# Substitutions in a minibinder against a TNase-like protein

The target was a TNase-like domain-containing protein from Rhodobacterales.

Target sequence: MLLRGRVYVVDGDTITIRRPQIRLFGIDAPELNRPYGIKAKWALVSLCKGHLVAAEIVAQDDYGRTVAKCFLPDGRDLSAEMVKLGLAIDWPKFSGGRYGALEVPNARRKLWLADARQKGRLHVWERFEANQRAPAGGQGQGNSRH

Starting binder sequence: QLFGRNLTPRERALYAAILEMEALEGKEISEELQEAYVDAASKASGNASLEDVDRAMRRLLDVIRREFQ

Modelled complex:
Amino acid sequence: MLLRGRVYVVDGDTITIRRPQIRLFGIDAPELNRPYGIKAKWALVSLCKGHLVAAEIVAQDDYGRTVAKCFLPDGRDLSAEMVKLGLAIDWPKFSGGRYGALEVPNARRKLWLADARQKGRLHVWERFEANQRAPAGGQGQGNSRH
Amino acid sequence: QLFGRNLTPRERALYAAILEMEALEGKEISEELQEAYVDAASKASGNASLEDVDRAMRRLLDVIRREFQ
């Protein structure tokens, strides 16, 4: 199925066209509240500015997001462009390696959080997630007052 | 970026930590530095006291200074 329209950019690998959130096929960009997240968002905004984007739907994820190959009117693949800018990395599990050769030198050193996630280096992420779930002075079991 | 609104002290700390890591572009990020960043960022974005956020930020800056000075 093909969607076409003006986009609202959520972050460096997520847009909306009309209503559904669309995950850019096969790449991983930093989240907004992490290093390079804001830069990645604004790069994608800049790529899409003034254009109707064509989204070729390839899947639905378990979180209700549509996964699509997204193209500018001149035929450029938005996933490829984000990787060439050094603001996303290939995600071979989902892309089949489609964008790996386009990665800039040291892309994975720069985007080390995304690289660590793909390589299953969960100790870094487990500590980060634990700190997010353990509020100061709080309890963990639905009794957080008194 | 959130230039059009006031940032809370914890939001300022979070974005300061982010900018510090971006300033190291091209450098190898050691495990100790990764840990210091994650600790500071999670405290700034979570419910840690402002004193704990400040301590984590100072630690992050100390690690950066030691490794890149």

Nothing was measured in the laboratory: all structures and effects on binding are computed predictions.

1. Changing the binder's tyrosine 37 to arginine and alanine 48 to isoleucine was predicted to be strongly deleterious relative to the parent, the starting design. Tyr37, in helix 2, had rested against target Pro35 and Trp112, while Ala48 lay in a loop without lasting contact. The variant could not be placed reliably on the target. A flexible, charged chain may be a poor replacement for an aromatic ring against these nonpolar surfaces.

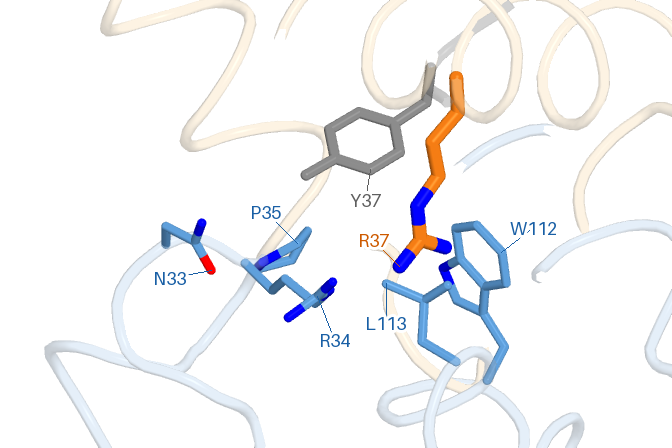
Tyrosine 37 to arginine, overlaid on the parent's pose near target Pro35 and Trp112, with the old side chain gray, the new one orange and target residues blue. Each close-up shows one of several predicted models, with close polar atoms joined by dashes; the text goes by what most predictions agree on, which may be fewer bonds.

2. Methionine 21 to glutamine, glutamate 31 to aspartate and aspartate 54 to tyrosine were together predicted to be strongly deleterious. Met21, in helix 1, had covered target Pro35; Glu31 only grazed target His123, and Asp54 had no regular partner. No dependable complex emerged, perhaps because a polar amide suits the proline ring less well than methionine does.

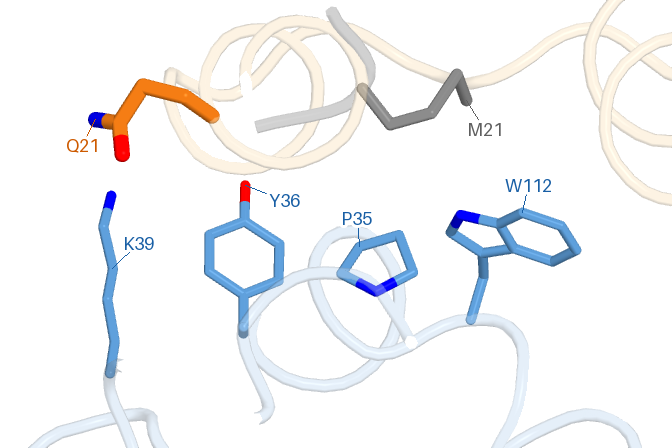
Methionine 21 to glutamine, overlaid on the parent's pose near target Pro35 and Trp112.

3. A design with lysine 27 to tryptophan and glutamate 35 to glutamine was predicted to be strongly deleterious. Trp27 only brushed target Arg109, as lysine had, and Gln35 lost the glutamate's faint contact with target Arg127. The binder shifted: Glu22 lost its packing on target Lys39 and the hydrogen bond from its own backbone to target Tyr36, and Ser42 lost a hydrogen bond to target Asn131. The small local changes do not explain this movement.

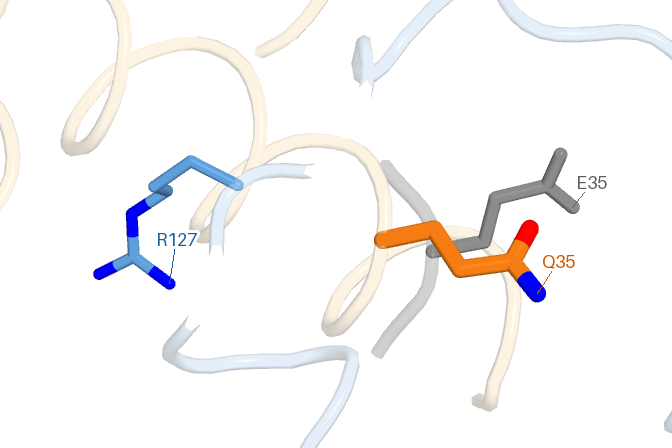
Glutamate 35 to glutamine, with target Arg127.

4. The pairing of isoleucine 18 to leucine with aspartate 39 to arginine was predicted to be strongly deleterious, and left the binding mode uncertain. Ile18 had fitted against the target loop of Asn33, Arg34 and Pro35, where different branching might matter. Asp39 had scarcely reached target Asn131, but its charge reversal could also have been responsible.

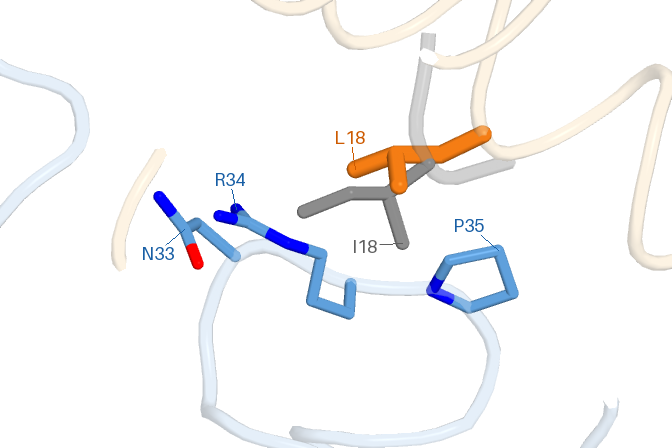
Isoleucine 18 to leucine, with target Asn33, Arg34 and Pro35.

5. Isoleucine 29 to valine, with valine 38 to proline, was predicted to be strongly deleterious. The binder's loop residue Ile29 had leaned on target Trp112, and Val38 on target Phe128. No convincing arrangement remained. Valine offers less nonpolar surface, and proline, lacking a backbone NH, may have disrupted helix 2.

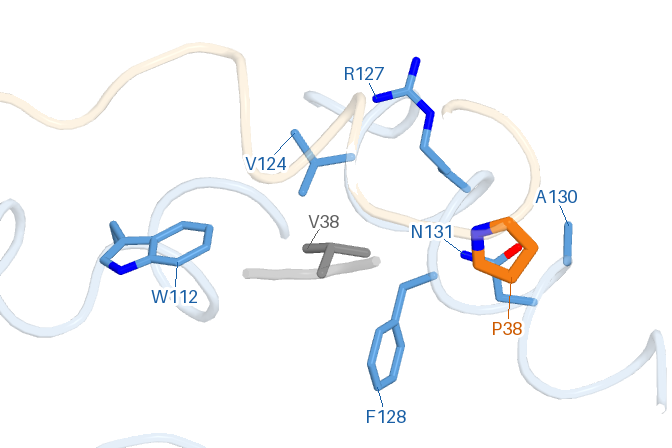
Valine 38 to proline, overlaid on the parent's pose near target Trp112 and Phe128.

6. Glutamate 22 to proline, glutamate 35 to arginine and aspartate 39 to lysine were predicted to be strongly deleterious as a set. Glu22, in helix 1, had packed against target Pro35, Tyr36 and Lys39, hydrogen-bonded to Tyr36 and formed a salt bridge with Lys39. The other acids were peripheral. The variant's placement was unreliable; proline cannot supply the salt bridge, and the new positive charges may have been repelled by target Arg127.

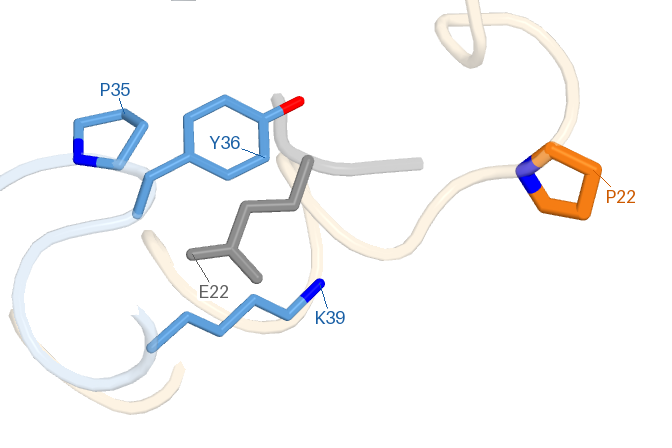
Glutamate 22 to proline, overlaid on the parent's pose near target Pro35, Tyr36 and Lys39.

7. Combining glutamate 22 to glutamine, glutamate 28 to alanine and alanine 41 to glutamine was predicted to be strongly deleterious, with no well-defined complex. Glutamine keeps the length of Glu22 but not the charge that paired with target Lys39. That loss is a plausible cause, although Glu28 had grazed target Arg109, and the larger Gln41 might have crowded target Phe128 and Gln132.

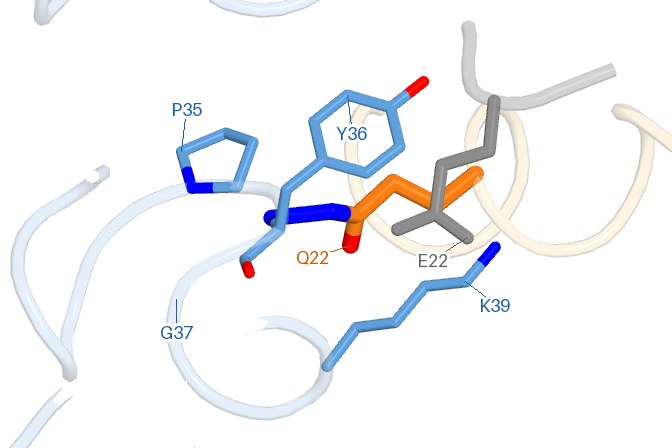
Glutamate 22 to glutamine, with target Pro35, Tyr36 and Lys39.

8. Glutamate 22 to aspartate and glutamate 31 to histidine were jointly predicted to be strongly deleterious. The binder's position was again unresolved. Aspartate keeps the charge but is a carbon shorter, perhaps too short to reach both target Lys39 and the Tyr36 backbone. The change at the marginal Glu31 could also have contributed.

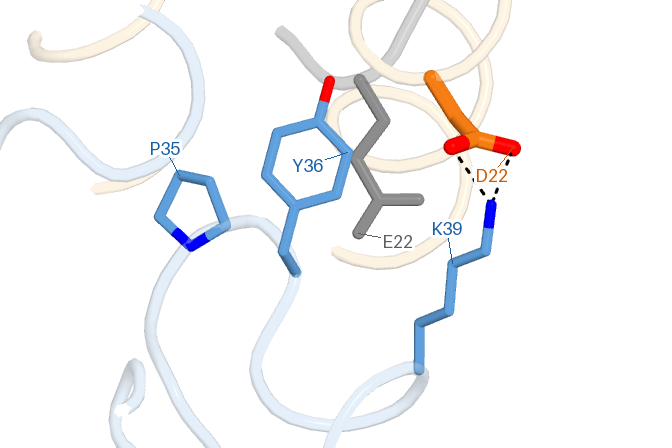
Glutamate 22 to aspartate, with target Tyr36 and Lys39.

9. The design carrying glutamate 22 to lysine, lysine 27 to aspartate and glycine 46 to phenylalanine was predicted to be strongly deleterious. The loop residues Lys27 and Gly46 had made little or no contact. In the parent's arrangement, Lys22 would face the like charge of target Lys39, which may be why no credible complex was found.

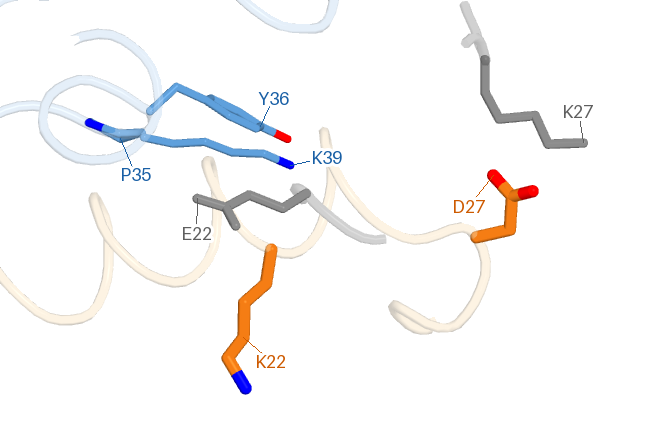
Glutamate 22 to lysine and lysine 27 to aspartate, with target Pro35, Tyr36 and Lys39.

10. Changing glutamine 1 to glutamate and glutamate 25 to leucine was predicted to be strongly deleterious. Gln1 had only skimmed target Trp42, whereas Glu25, in the loop after helix 1, lay against target Tyr36 and formed a salt bridge with target Lys110. The variant had no settled placement, possibly because leucine offers these partners no polar group.

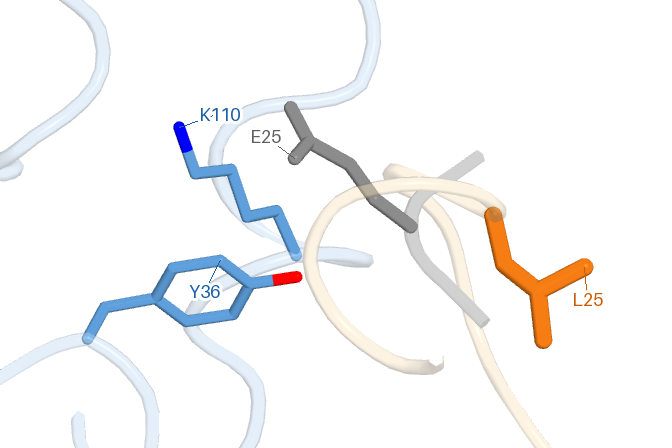
Glutamate 25 to leucine, overlaid on the parent's pose near target Tyr36 and Lys110.

11. Glutamate 20 to tyrosine, lysine 27 to arginine and valine 63 to leucine were together predicted to be strongly deleterious, and gave no trustworthy complex. The contacts offer no explanation: Glu20 and Val63 had no lasting partners on the target, and Lys27 hardly met target Arg109.

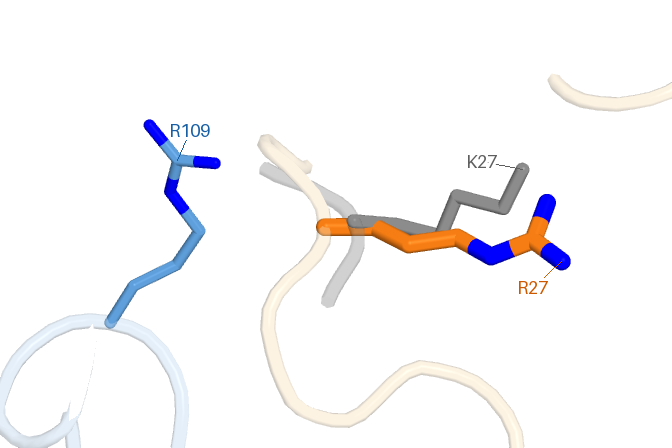
Lysine 27 to arginine, overlaid on the parent's pose near target Arg109.

12. Glutamate 22 to serine, alongside valine 38 to aspartate, was predicted to be strongly deleterious. Serine is short and cannot form a salt bridge with target Lys39, while aspartate put a charge where valine had met the ring of target Phe128. Either could account for the poorly defined binding mode.

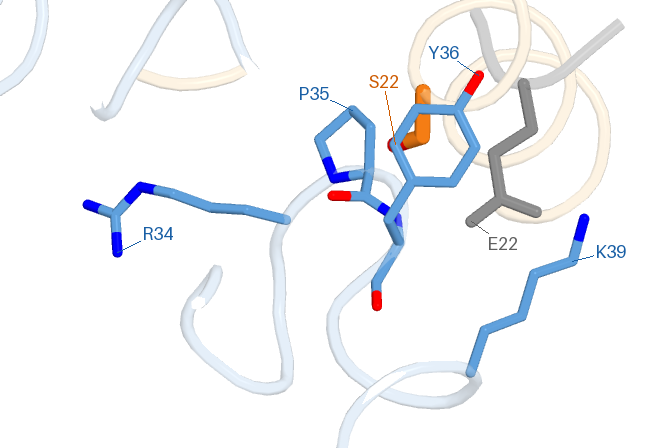
Glutamate 22 to serine, overlaid on the parent's pose near target Tyr36 and Lys39.

13. Isoleucine 18 to glutamate and glutamate 22 to glutamine were predicted to be strongly deleterious in combination. The binder could not be positioned with confidence. Both residues had gripped the target loop around Pro35, and a new acid one helical turn away apparently did not make up for losing the nonpolar Ile18 and the charge of Glu22.

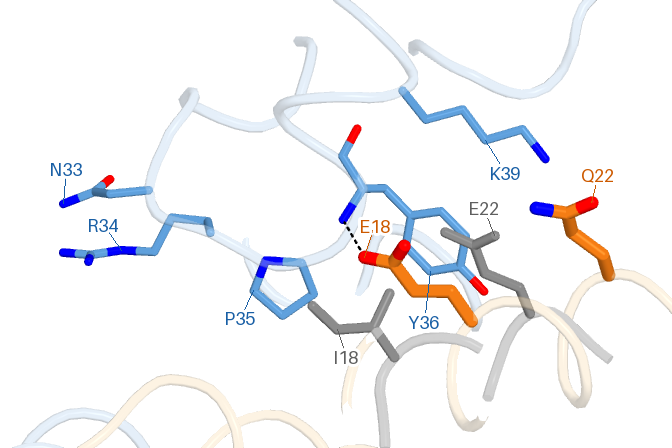
Glutamate 22 to glutamine and isoleucine 18 to glutamate, with target Asn33, Arg34, Pro35, Tyr36 and Lys39.

14. A design with glutamate 25 to isoleucine and valine 38 to histidine was predicted to be strongly deleterious and had no reliable orientation. Like leucine, isoleucine removed the polar group beside target Tyr36 and Lys110. Histidine, larger and more polar than valine, may also have fitted poorly against target Phe128.

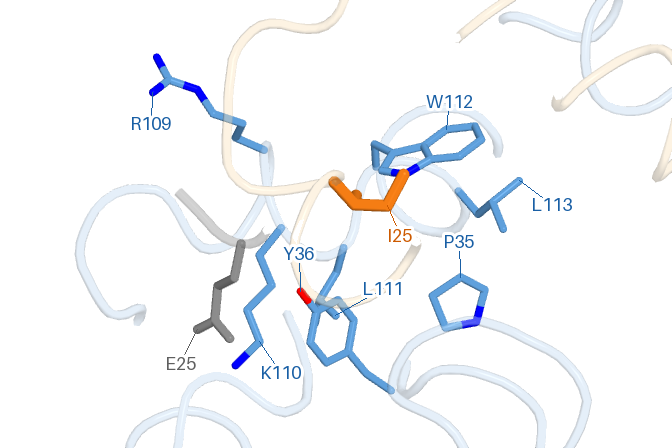
Glutamate 25 to isoleucine, overlaid on the parent's pose near target Tyr36 and Lys110.

15. Leucine 14 to glycine, tyrosine 15 to phenylalanine and aspartate 39 to asparagine were collectively predicted to be strongly deleterious. Tyr15 had rested on target Ile38, while Leu14 and Asp39 lightly touched target Asn33 and Asn131, respectively. Phenylalanine preserves the ring, so the contacts hardly explain why the complex became uncertain; Gly14 may have loosened helix 1.

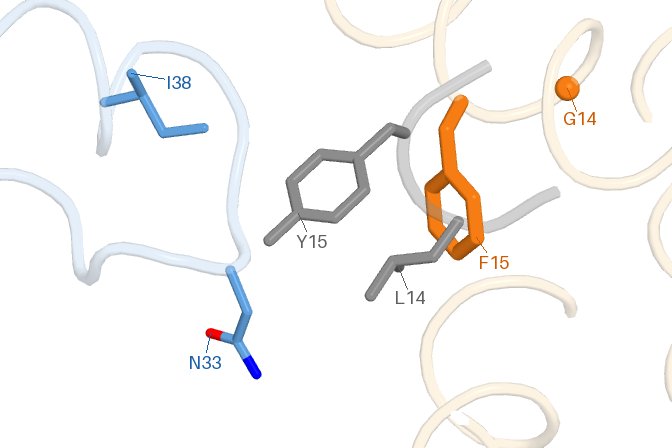
Tyrosine 15 to phenylalanine and leucine 14 to glycine, overlaid on the parent's pose near target Asn33 and Ile38.

16. Glutamate 25 to aspartate, with glutamate 31 to aspartate, was predicted to be deleterious. Asp25 kept the salt bridge with target Lys110 but no longer packed against that residue or target Tyr36, and Asp31 lost the slight contact with target His123. Binder Leu2 gained packing on target Ile38, apparently too little to offset the shortened acids.

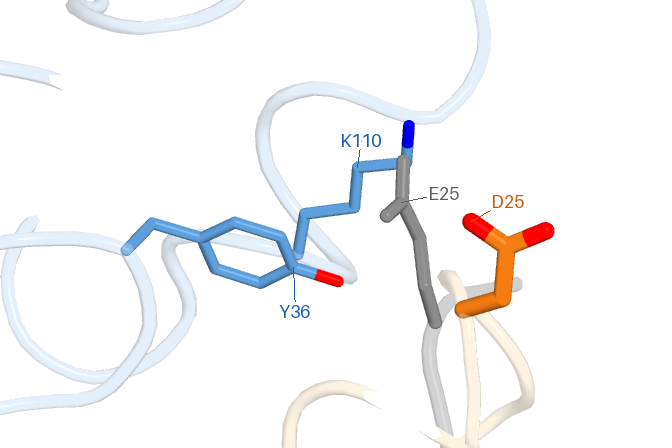
Glutamate 25 to aspartate, with target Tyr36 and Lys110.

17. Glutamate 22 to asparagine, glutamate 25 to glutamine and glutamate 28 to aspartate were together predicted to be strongly deleterious. The amides removed the charges that had paired with target Lys39 and Lys110, and Asp28 shortened a residue at the edge of target Arg109. The lost ion pairs may explain why no clear binding mode remained.

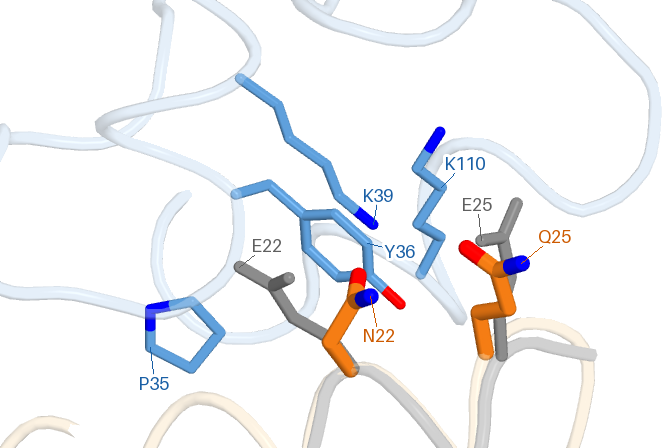
Glutamate 22 to asparagine and glutamate 25 to glutamine, overlaid on the parent's pose near target Lys39 and Lys110.

18. Combining glutamate 25 to aspartate, isoleucine 29 to leucine and glutamine 34 to lysine was predicted to be beneficial, and this design became the parent. Asp25 traded the glutamate's packing and salt bridge for a hydrogen bond to target Tyr36. Leu29 stayed on target Trp112, while Lys34, in helix 2, kept the glutamine's contact with Trp112 and added target Trp125. As the binder shifted, Val38 also reached Trp125, and the Glu22 backbone lost its hydrogen bond to Tyr36. Lysine's long aliphatic stem suits tryptophan rings, so wider aromatic coverage may explain the gain, though no substitution was isolated.

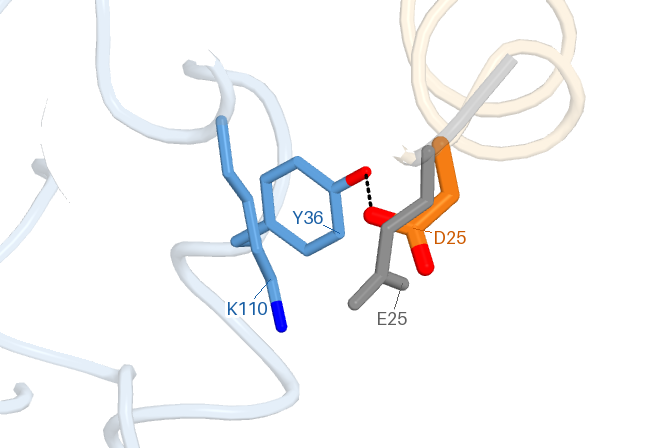
Glutamate 25 to aspartate, with target Tyr36 and Lys110.

19. Leucine 19 to glycine and leucine 60 to tyrosine were predicted to be beneficial relative to the new parent, and both were kept. Neither position, in helices 1 and 3 respectively, made lasting target contact before or after. The binder nevertheless moved: the Glu22 backbone regained its hydrogen bond to target Tyr36, Glu28 settled against target Arg109, and Asp25 lost its hydrogen bond to Tyr36. The effect was presumably indirect, perhaps through the packing of the binder's own helices.

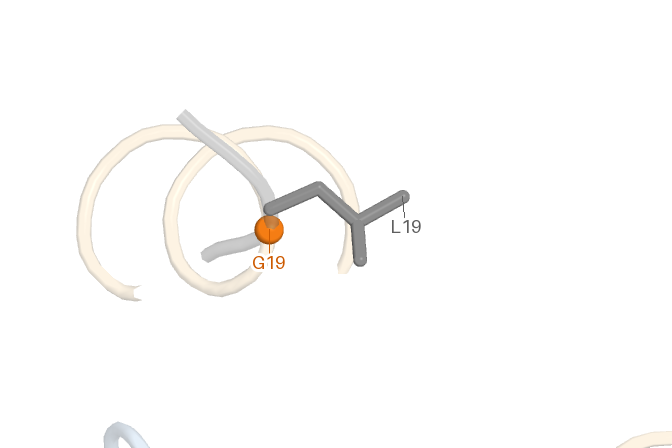
Leucine 19 to glycine, with no target residue near enough to be drawn.

Design 19 was the best overall, with a confidently modelled interface and a large predicted improvement over the start. It carried Gly19, Asp25, Leu29, Lys34 and Tyr60.

Final binder sequence: QLFGRNLTPRERALYAAIGEMEALDGKELSEELKEAYVDAASKASGNASLEDVDRAMRRYLDVIRREFQ

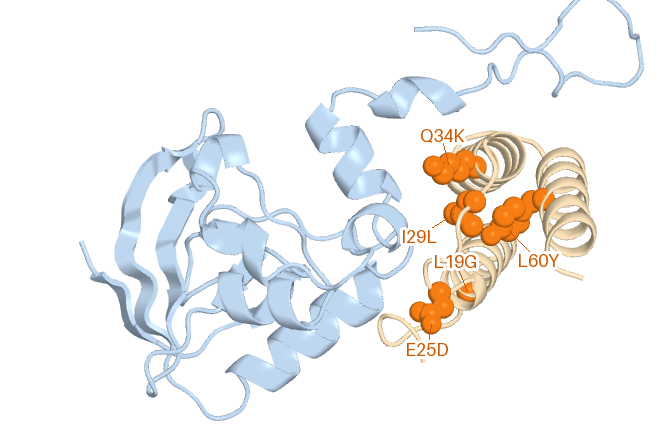
The final complex, with the target pale blue, the binder pale orange and the substituted side chains as orange spheres.

The predictions favored nonpolar cover for two regions of the target. Around its Pro35, binder Ile18, Met21 and Tyr37 supplied aliphatic and aromatic surface, with Leu2 and Tyr15 on the neighboring target Ile38. Target Trp112 was covered by binder Met21, Leu29, Lys34, Tyr37 and Val38, while target Trp125 met Lys34, Glu35 and Val38 and hydrogen-bonded to Glu31.

The predictions also favored acids facing the target's basic residues. Chief among them was binder Glu22, with the charge and reach to engage target Lys39 and the Tyr36 backbone. Every design replacing it was predicted to be strongly deleterious, although each had other substitutions too. Binder Asp39 paired with target Arg127, and Glu28 lay against target Arg109. Position 25 remained acidic, but its salt bridge with target Lys110 proved dispensable in the models.

Disfavored designs included those with proline in the contacting helices, charged or polar replacements at binder positions 18, 21, 37 and 38, or nonpolar ones at 25. Added positive charge near target Arg127, which binder Arg59 already approached, also appears best avoided. Because substitutions always came in groups, these preferences remain inferences.